The target is a helix-turn-helix domain protein from Thiocapsa, possibly one domain of a longer chain, and the binder is a nanobody.

Target: MNRELSRSEQIGQRLTSTRIRNGWSIEELALHTNGTISKSRISNFEAGLRRPDIEIAEILATTFGDVSAAWLLKLEKSPDSSAQRPKDEPTKIAGQGSVRGFL

Starting nanobody: EVQLQASGGGLVQAGGSLRLSCAASRSISSGTPMGWYRQAPGKQRELVASIKGAGNTVYPDSVKGRFAISRDNAENTVYLQMNSLKPEDTAVYYCNTVDDYFNKFWGQGTQVTVSS

Modelled complex:
Amino acid sequence: MNRELSRSEQIGQRLTSTRIRNGWSIEELALHTNGTISKSRISNFEAGLRRPDIEIAEILATTFGDVSAAWLLKLEKSPDSSAQRPKDEPTKIAGQGSVRGFL
Amino acid sequence: EVQLQASGGGLVQAGGSLRLSCAASRSISSGTPMGWYRQAPGKQRELVASIKGAGNTVYPDSVKGRFAISRDNAENTVYLQMNSLKPEDTAVYYCNTVDDYFNKFWGQGTQVTVSS
Repeated sequence: MNRELSRSEQIGQRLTSTRIRNGWSIEELALHTNGTISKSRISNFEAGLRRPDIEIAEILATTFGDVSAAWLLKLEKSPDSSAQRPKDEPTKIAGQGSVRGFL
Repeated sequence: EVQLQASGGGLVQAGGSLRLSCAASRSISSGTPMGWYRQAPGKQRELVASIKGAGNTVYPDSVKGRFAISRDNAENTVYLQMNSLKPEDTAVYYCNTVDDYFNKFWGQGTQVTVSS
């Protein structure tokens, strides 16, 4: 009975985990994008109902400052190590995740 | 482990100003986000200002242009300058941060009361 996450849901988990690591609500993340990405769009991305396109992922990565757009889109296994954050194992990802992924 | 203490609240007339301080018990990296929140009786806690890095600051529309967040890393302190205060700004104000292990920490609040 295990449910497998879709690619869009896995992207959403990465987004949720990164937002929570900054201590931000969805509304606060939207504010940090200067309103470029609305609260409802972020909610849909995190739920895996929609997938961010490349431009949205770039805006989010710039907003967070410590992950790459490619990582957010599941094109890389590790966050961008040239950002502020030290690398970890894949994704934070070490946590195979259940719940909200591991933080 | 990190402790945050918010201070600087008080009673002020509408149109007045207050400056809140939030001192941390230990050094917090400038890359670590810090925020100010407020909670009025019977309402949920809401963001009023957030700062990350060298000046990535954000505010909700309700306070934009009136409130300014800043940090002094040498003093392990974050500030909230509140200008043009209105009675609807009356609330307990809290500061928060995340630690190096990404645990969220809250300070004790400071009461701000704005009379008309």

The site spans helical and loop residues around target positions 20–34 and 62–66, plus a stretch near the C-terminus. Both chains are numbered sequentially, without an antibody scheme. All structures and changes in binding here are predicted, not measured. Each mutant is built on and compared with the template, the best design so far.

## Mutant 1

N56->H/F102->Q alters CDR2 and CDR3 of the starting nanobody, which has no reliable docking position. Flag on this pair: predicted affinity loss. The mutant also fails to dock convincingly, so contacts offer no explanation.

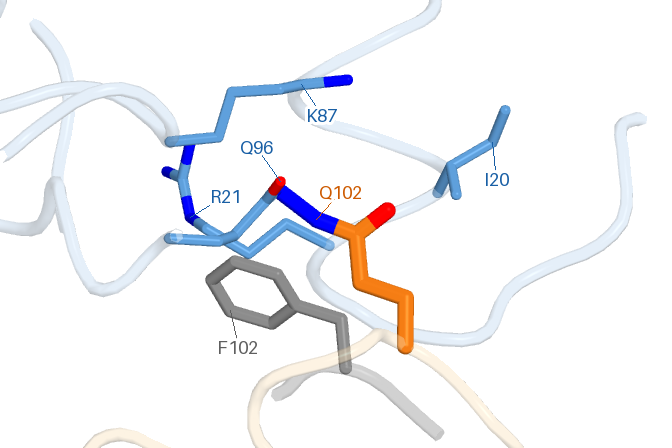
F102->Q near target I20 and R21, with the old side chain gray, the new one orange and target residues blue. In every panel, a dashed line is a polar contact in that particular model; only those that persist from model to model count as bonds in the text.

## Mutant 2

V58->A shortens a CDR2 side chain in the same unplaced template. The substitution is predicted to be highly beneficial for binding, and it becomes the template. The nanobody now docks, with A58 against target L31 and H32. Probably a methyl group fits where branched valine crowds the helix.

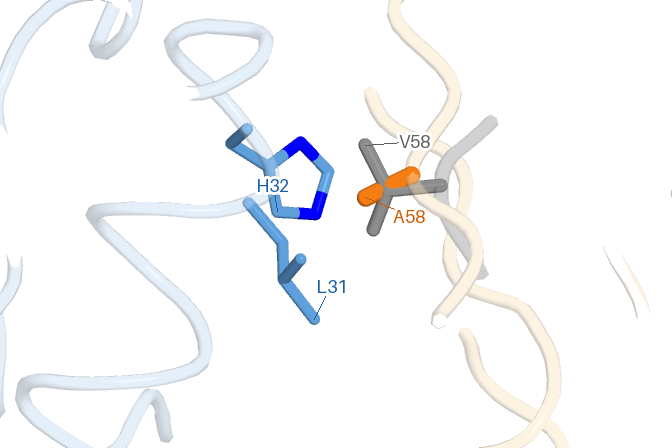
V58->A beside target L31 and H32.

## Mutant 3

N56->F/F102->I replaces an asparagine hydrogen-bonded to target H32 and the T63 backbone, and a phenylalanine resting on target R21. In a phrase, the prediction is much worse. No dependable docking remains. A bulky ring unable to make the asparagine's bonds is a plausible cause, though I102 may contribute.

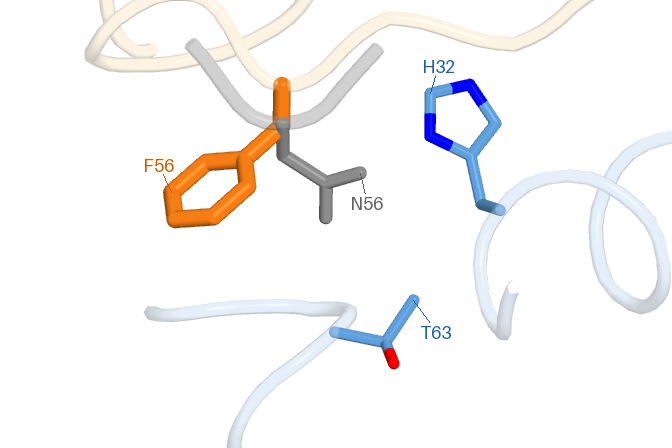
N56->F with target H32 and T63.

## Mutant 4

S50->V/N56->V changes two CDR2 residues that both hydrogen-bond to target H32. Flag here: a large predicted affinity loss. The complex becomes uncertain again. Valine side chains cannot hydrogen-bond, so the histidine probably loses needed partners, but the two effects cannot be separated.

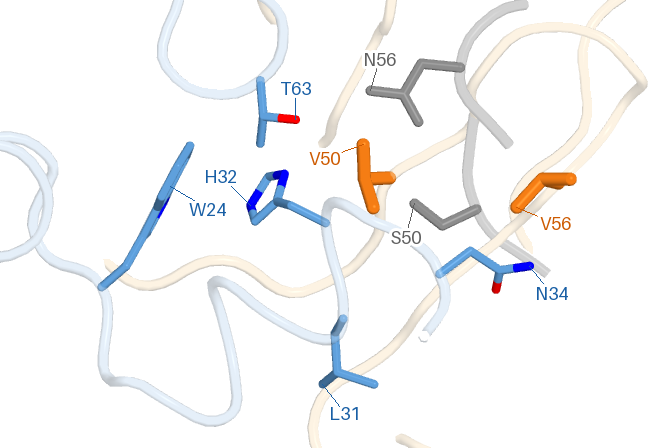
S50->V/N56->V around target H32 and T63.

## Mutant 5

V98->T adds a hydroxyl to a CDR3 position that grazes target R21, N22 and G23. Relative to the template, it is likely detrimental to binding. The nanobody shifts, yet threonine brushes the same residues, leaving the loss unexplained.

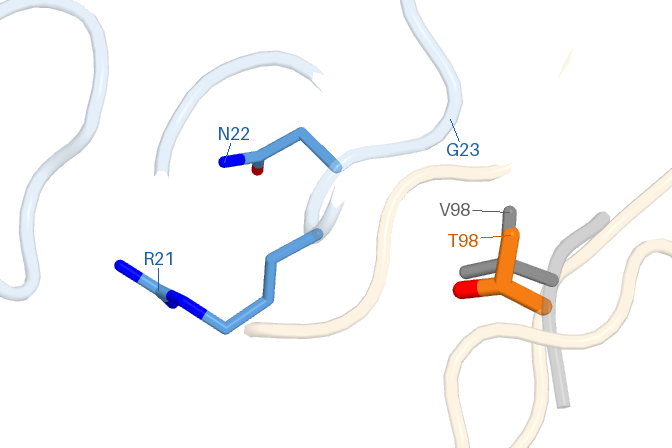
V98->T beside target R21, N22 and G23.

## Mutant 6

T57->I/F102->S changes a CDR2 residue lightly touching target H32 and N34, and the CDR3 ring on target R21. If I had to sum up the prediction in a word, it would be better, and both substitutions carry forward. In the shifted complex, I57 keeps the faint contacts and S102 meets target I20. The ring seems dispensable, although neither substitution can claim the gain alone.

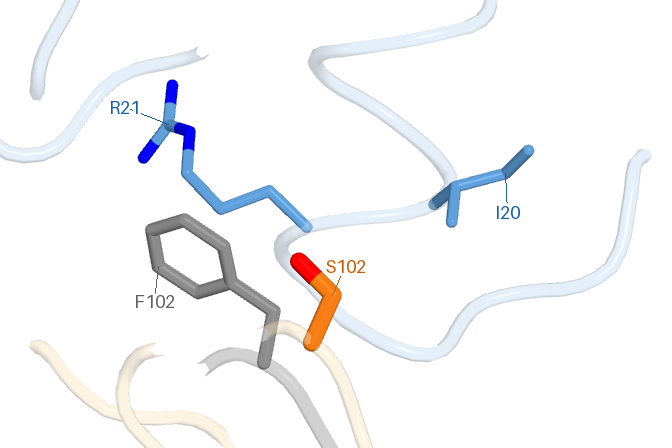
F102->S near target I20 and R21.

## Mutant 7

G53->T/D100->S alters CDR2 and CDR3 positions with no lasting target contact. Flag on the pair: a predicted affinity gain, making this the template. T53 stays clear of the target, and S100 just reaches target L103.

Elsewhere, binder S50 gains a hydrogen bond to target W24, and binder V98 settles against target G23. Binder K52 loses its contact with target N22 and its salt bridge to D66, while binder N56 stops resting on H32. This mixed exchange suggests an indirect benefit.

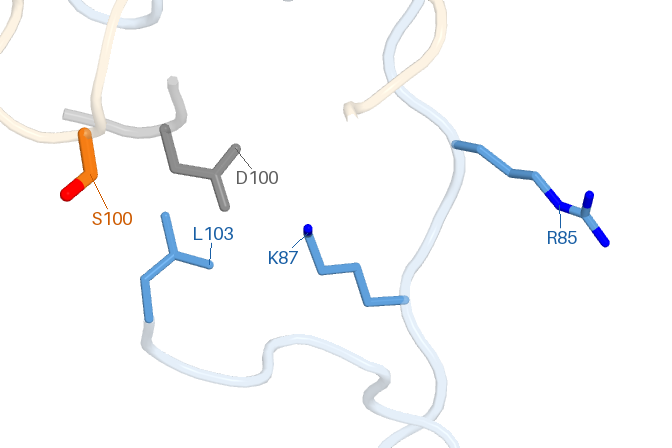
D100->S with target R85, K87 and L103.

## Mutant 8

N56->S shortens the residue bonded to target H32 and the T63 backbone. It is likely neutral for binding, so the template stands. Serine keeps both bonds and adds one from its backbone to H32. As the nanobody shifts, binder I51 and I57 reach target I93 and G95, and the K52 salt bridge returns, but the new S50 and V98 contacts go. These changes may cancel.

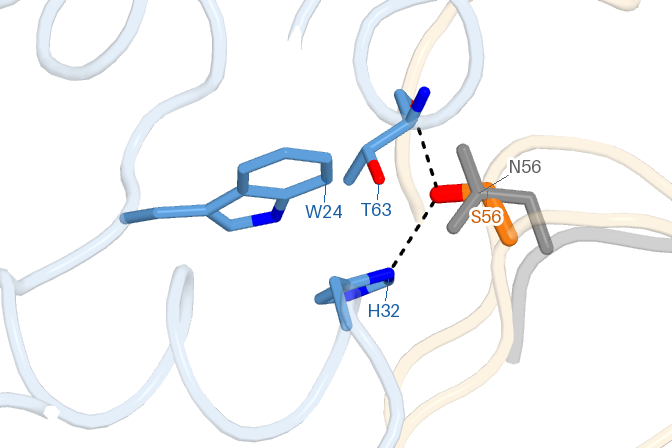
N56->S with target W24, H32 and T63.

## Mutant 9

S29->G trims a CDR1 residue that makes no consistent target contact. In a word, the prediction is neutral, and the template is unchanged. Glycine makes none either, suggesting this position lies outside the interface.

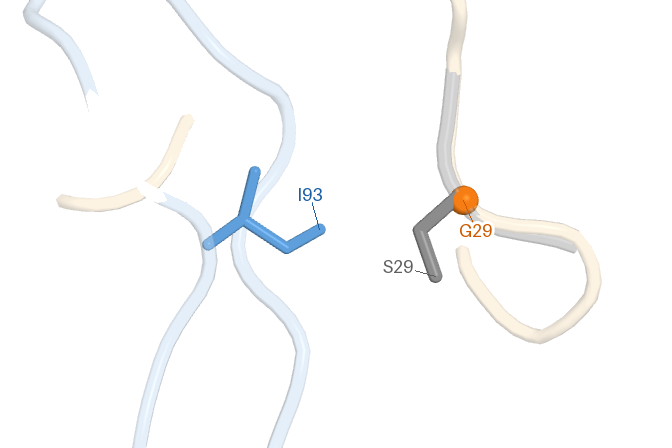
S29->G with target I93.

## Mutant 10

G55->L/N56->S combines a substitution at a noncontacting CDR2 glycine with the serine tried earlier at the H32-bonding position. Flag here: a predicted affinity gain, and both enter the template. L55 lies against target T62, while S56 bonds as in mutant 8 and also presses on T63. The nanobody shifts, bringing binder I51 onto target I93 and K52 onto N22, though near the like-charged R21. The S50 bond to W24 and the V98 contact with G23 are lost.

Since serine alone is neutral, leucine probably supplies the gain, perhaps by covering the threonine's methyl group.

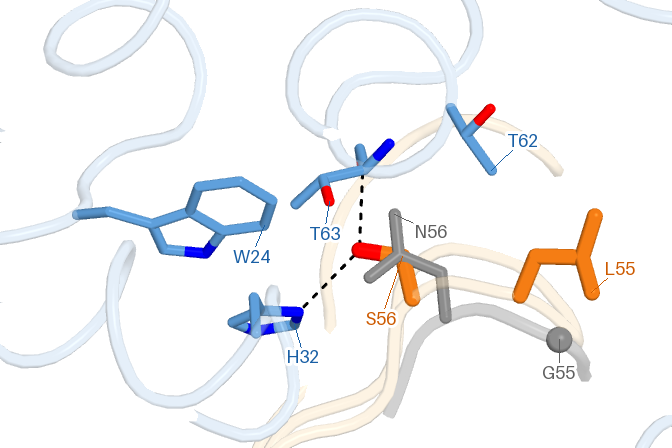
G55->L/N56->S beside target H32, T62 and T63.

## Mutant 11

S29->P/L55->G changes the noncontacting CDR1 serine and the leucine on target T62. Against the template, this is likely detrimental to binding. Neither new residue holds a target contact. Losing the leucine's packing fits mutant 10, although proline could also strain CDR1.

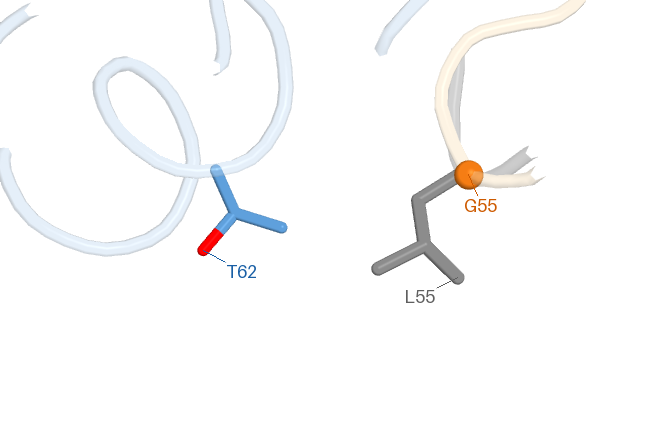
L55->G beside target T62.

## Mutant 12

A54->G/I57->L alters CDR2 residues lying against target I93 and G95, respectively. My one-word summary of the prediction is worse. G54 loses its contact, and L57 only skims target L31 and H32. The pair probably loosens the grip on the target's C-terminal stretch.

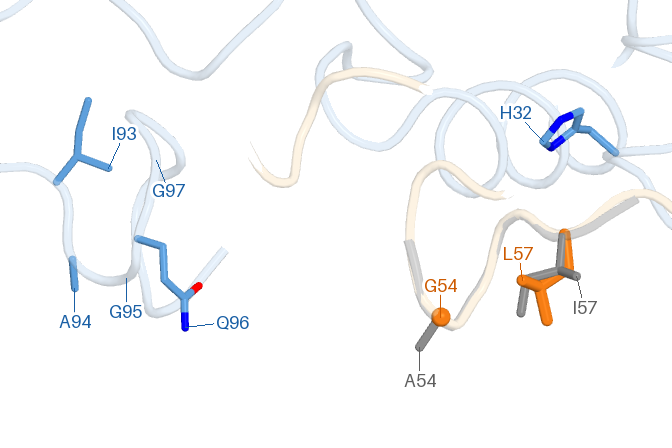
A54->G/I57->L with target H32, I93 and G95.

## Mutant 13

S29->G/S30->R changes two CDR1 serines, of which only S30 engages the target, hydrogen-bonding to E89. Flag on the pair: no real change in predicted affinity, so neither is kept. G29 stays out of contact, while R30 bonds to the target's E89 backbone and T91. One polar attachment seems to replace another.

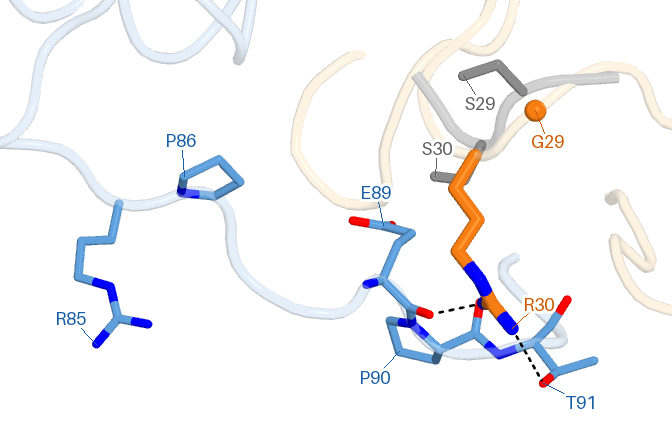
S29->G/S30->R near target E89 and T91.

## Mutant 14

Y59->L/S102->G replaces a CDR2 tyrosine on target G97 and the CDR3 serine on target I20 and R21. It is likely neutral for binding, and the template stays. L59 and binder A68 meet target Q96, while G102 forms a backbone-to-backbone hydrogen bond with R21. The new contacts plausibly offset those lost.

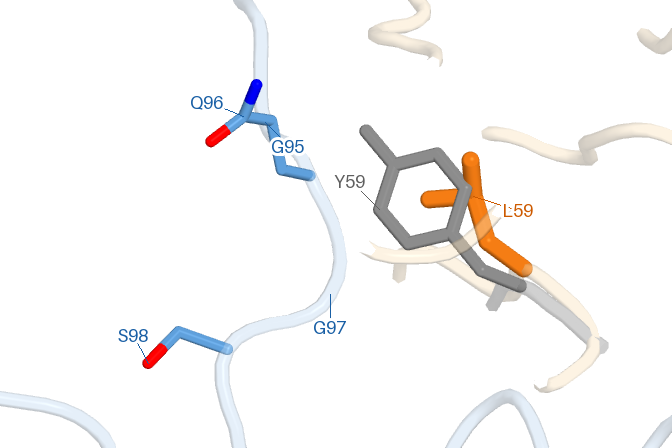
Y59->L beside target Q96 and G97.

## Mutant 15

S56->N/A58->V restores two starting residues, replacing the serine bonded to target H32 and T63 and the alanine against L31 and H32. Summed up, the prediction is far worse. Reliable docking disappears. Earlier templates accommodate N56, so valine crowding the helix is the likelier cause, consistent with mutant 2.

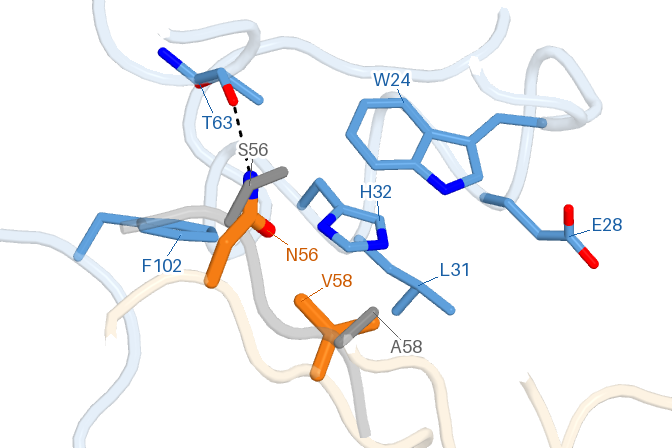
S56->N/A58->V with target L31, H32 and T63.

## Mutant 16

K52->Y/A54->L replaces the alanine on target I93 and a heavily engaged lysine. K52 lies against target N22, W24 and F64, hydrogen-bonds to N22 and the F64 backbone, and forms a salt bridge with D66 despite nearby R21. Flag here: a large predicted affinity loss. The mutant has no credible placement. Tyrosine probably cannot replace the lysine's flexible, charged reach, though leucine may also crowd I93.

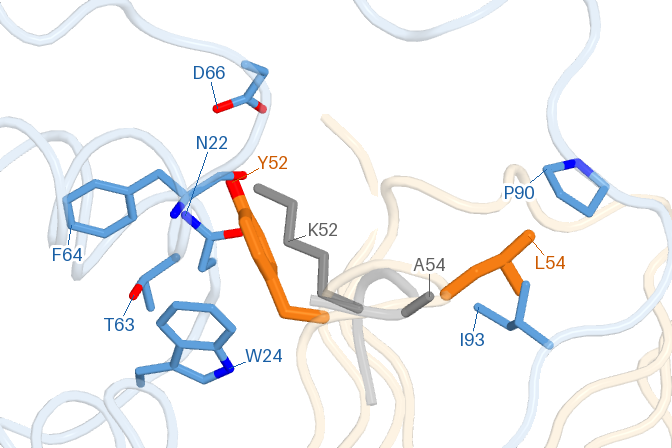
K52->Y/A54->L among target N22, W24, F64, D66 and I93.

## What the predictions favor

The best design is mutant 10, carrying G53->T/G55->L/N56->S/T57->I/A58->V's reverse, V58->A, plus D100->S/F102->S. It docks confidently and is predicted to bind far better than the start.

Final nanobody: EVQLQASGGGLVQAGGSLRLSCAASRSISSGTPMGWYRQAPGKQRELVASIKTALSIAYPDSVKGRFAISRDNAENTVYLQMNSLKPEDTAVYYCNTVDSYSNKFWGQGTQVTVSS

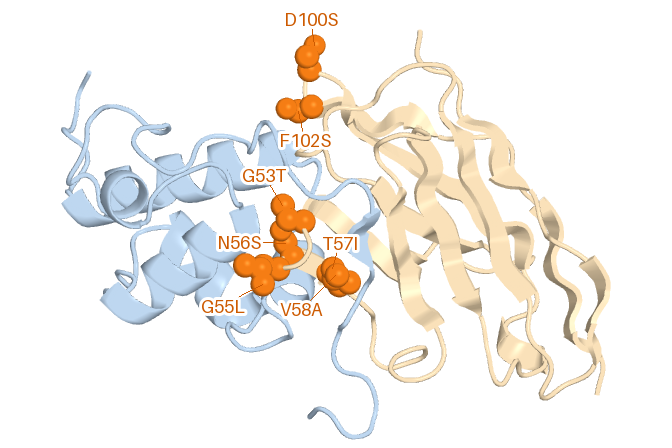
The final complex, with the target pale blue, the binder pale orange and the changed side chains as orange spheres.

CDR2 carries most of the modelled interface. Around target L31, H32 and T63, the predictions favor alanine at binder 58, serine at 50, and serine or asparagine at 56. They also favor leucine at 55 against target T62, and retaining K52 between target N22, W24, F64 and D66.

Binder I51, A54 and I57 offer nonpolar surfaces to target I93 and G95, while framework I69, R71 and N73 pair backbones with target G95, I93 and T91. Salt bridges join binder D72 and K104 to target K92 and E28, though these positions are untested. Binder positions 29, 30, 59 and 102 appear more forgiving.

The predictions argue against valine at 58 and threonine at 98. With less certainty, because the substitutions come in pairs, they also disfavor hydrophobic residues at 50 and 56, glycine at 54 or 55, and tyrosine at 52.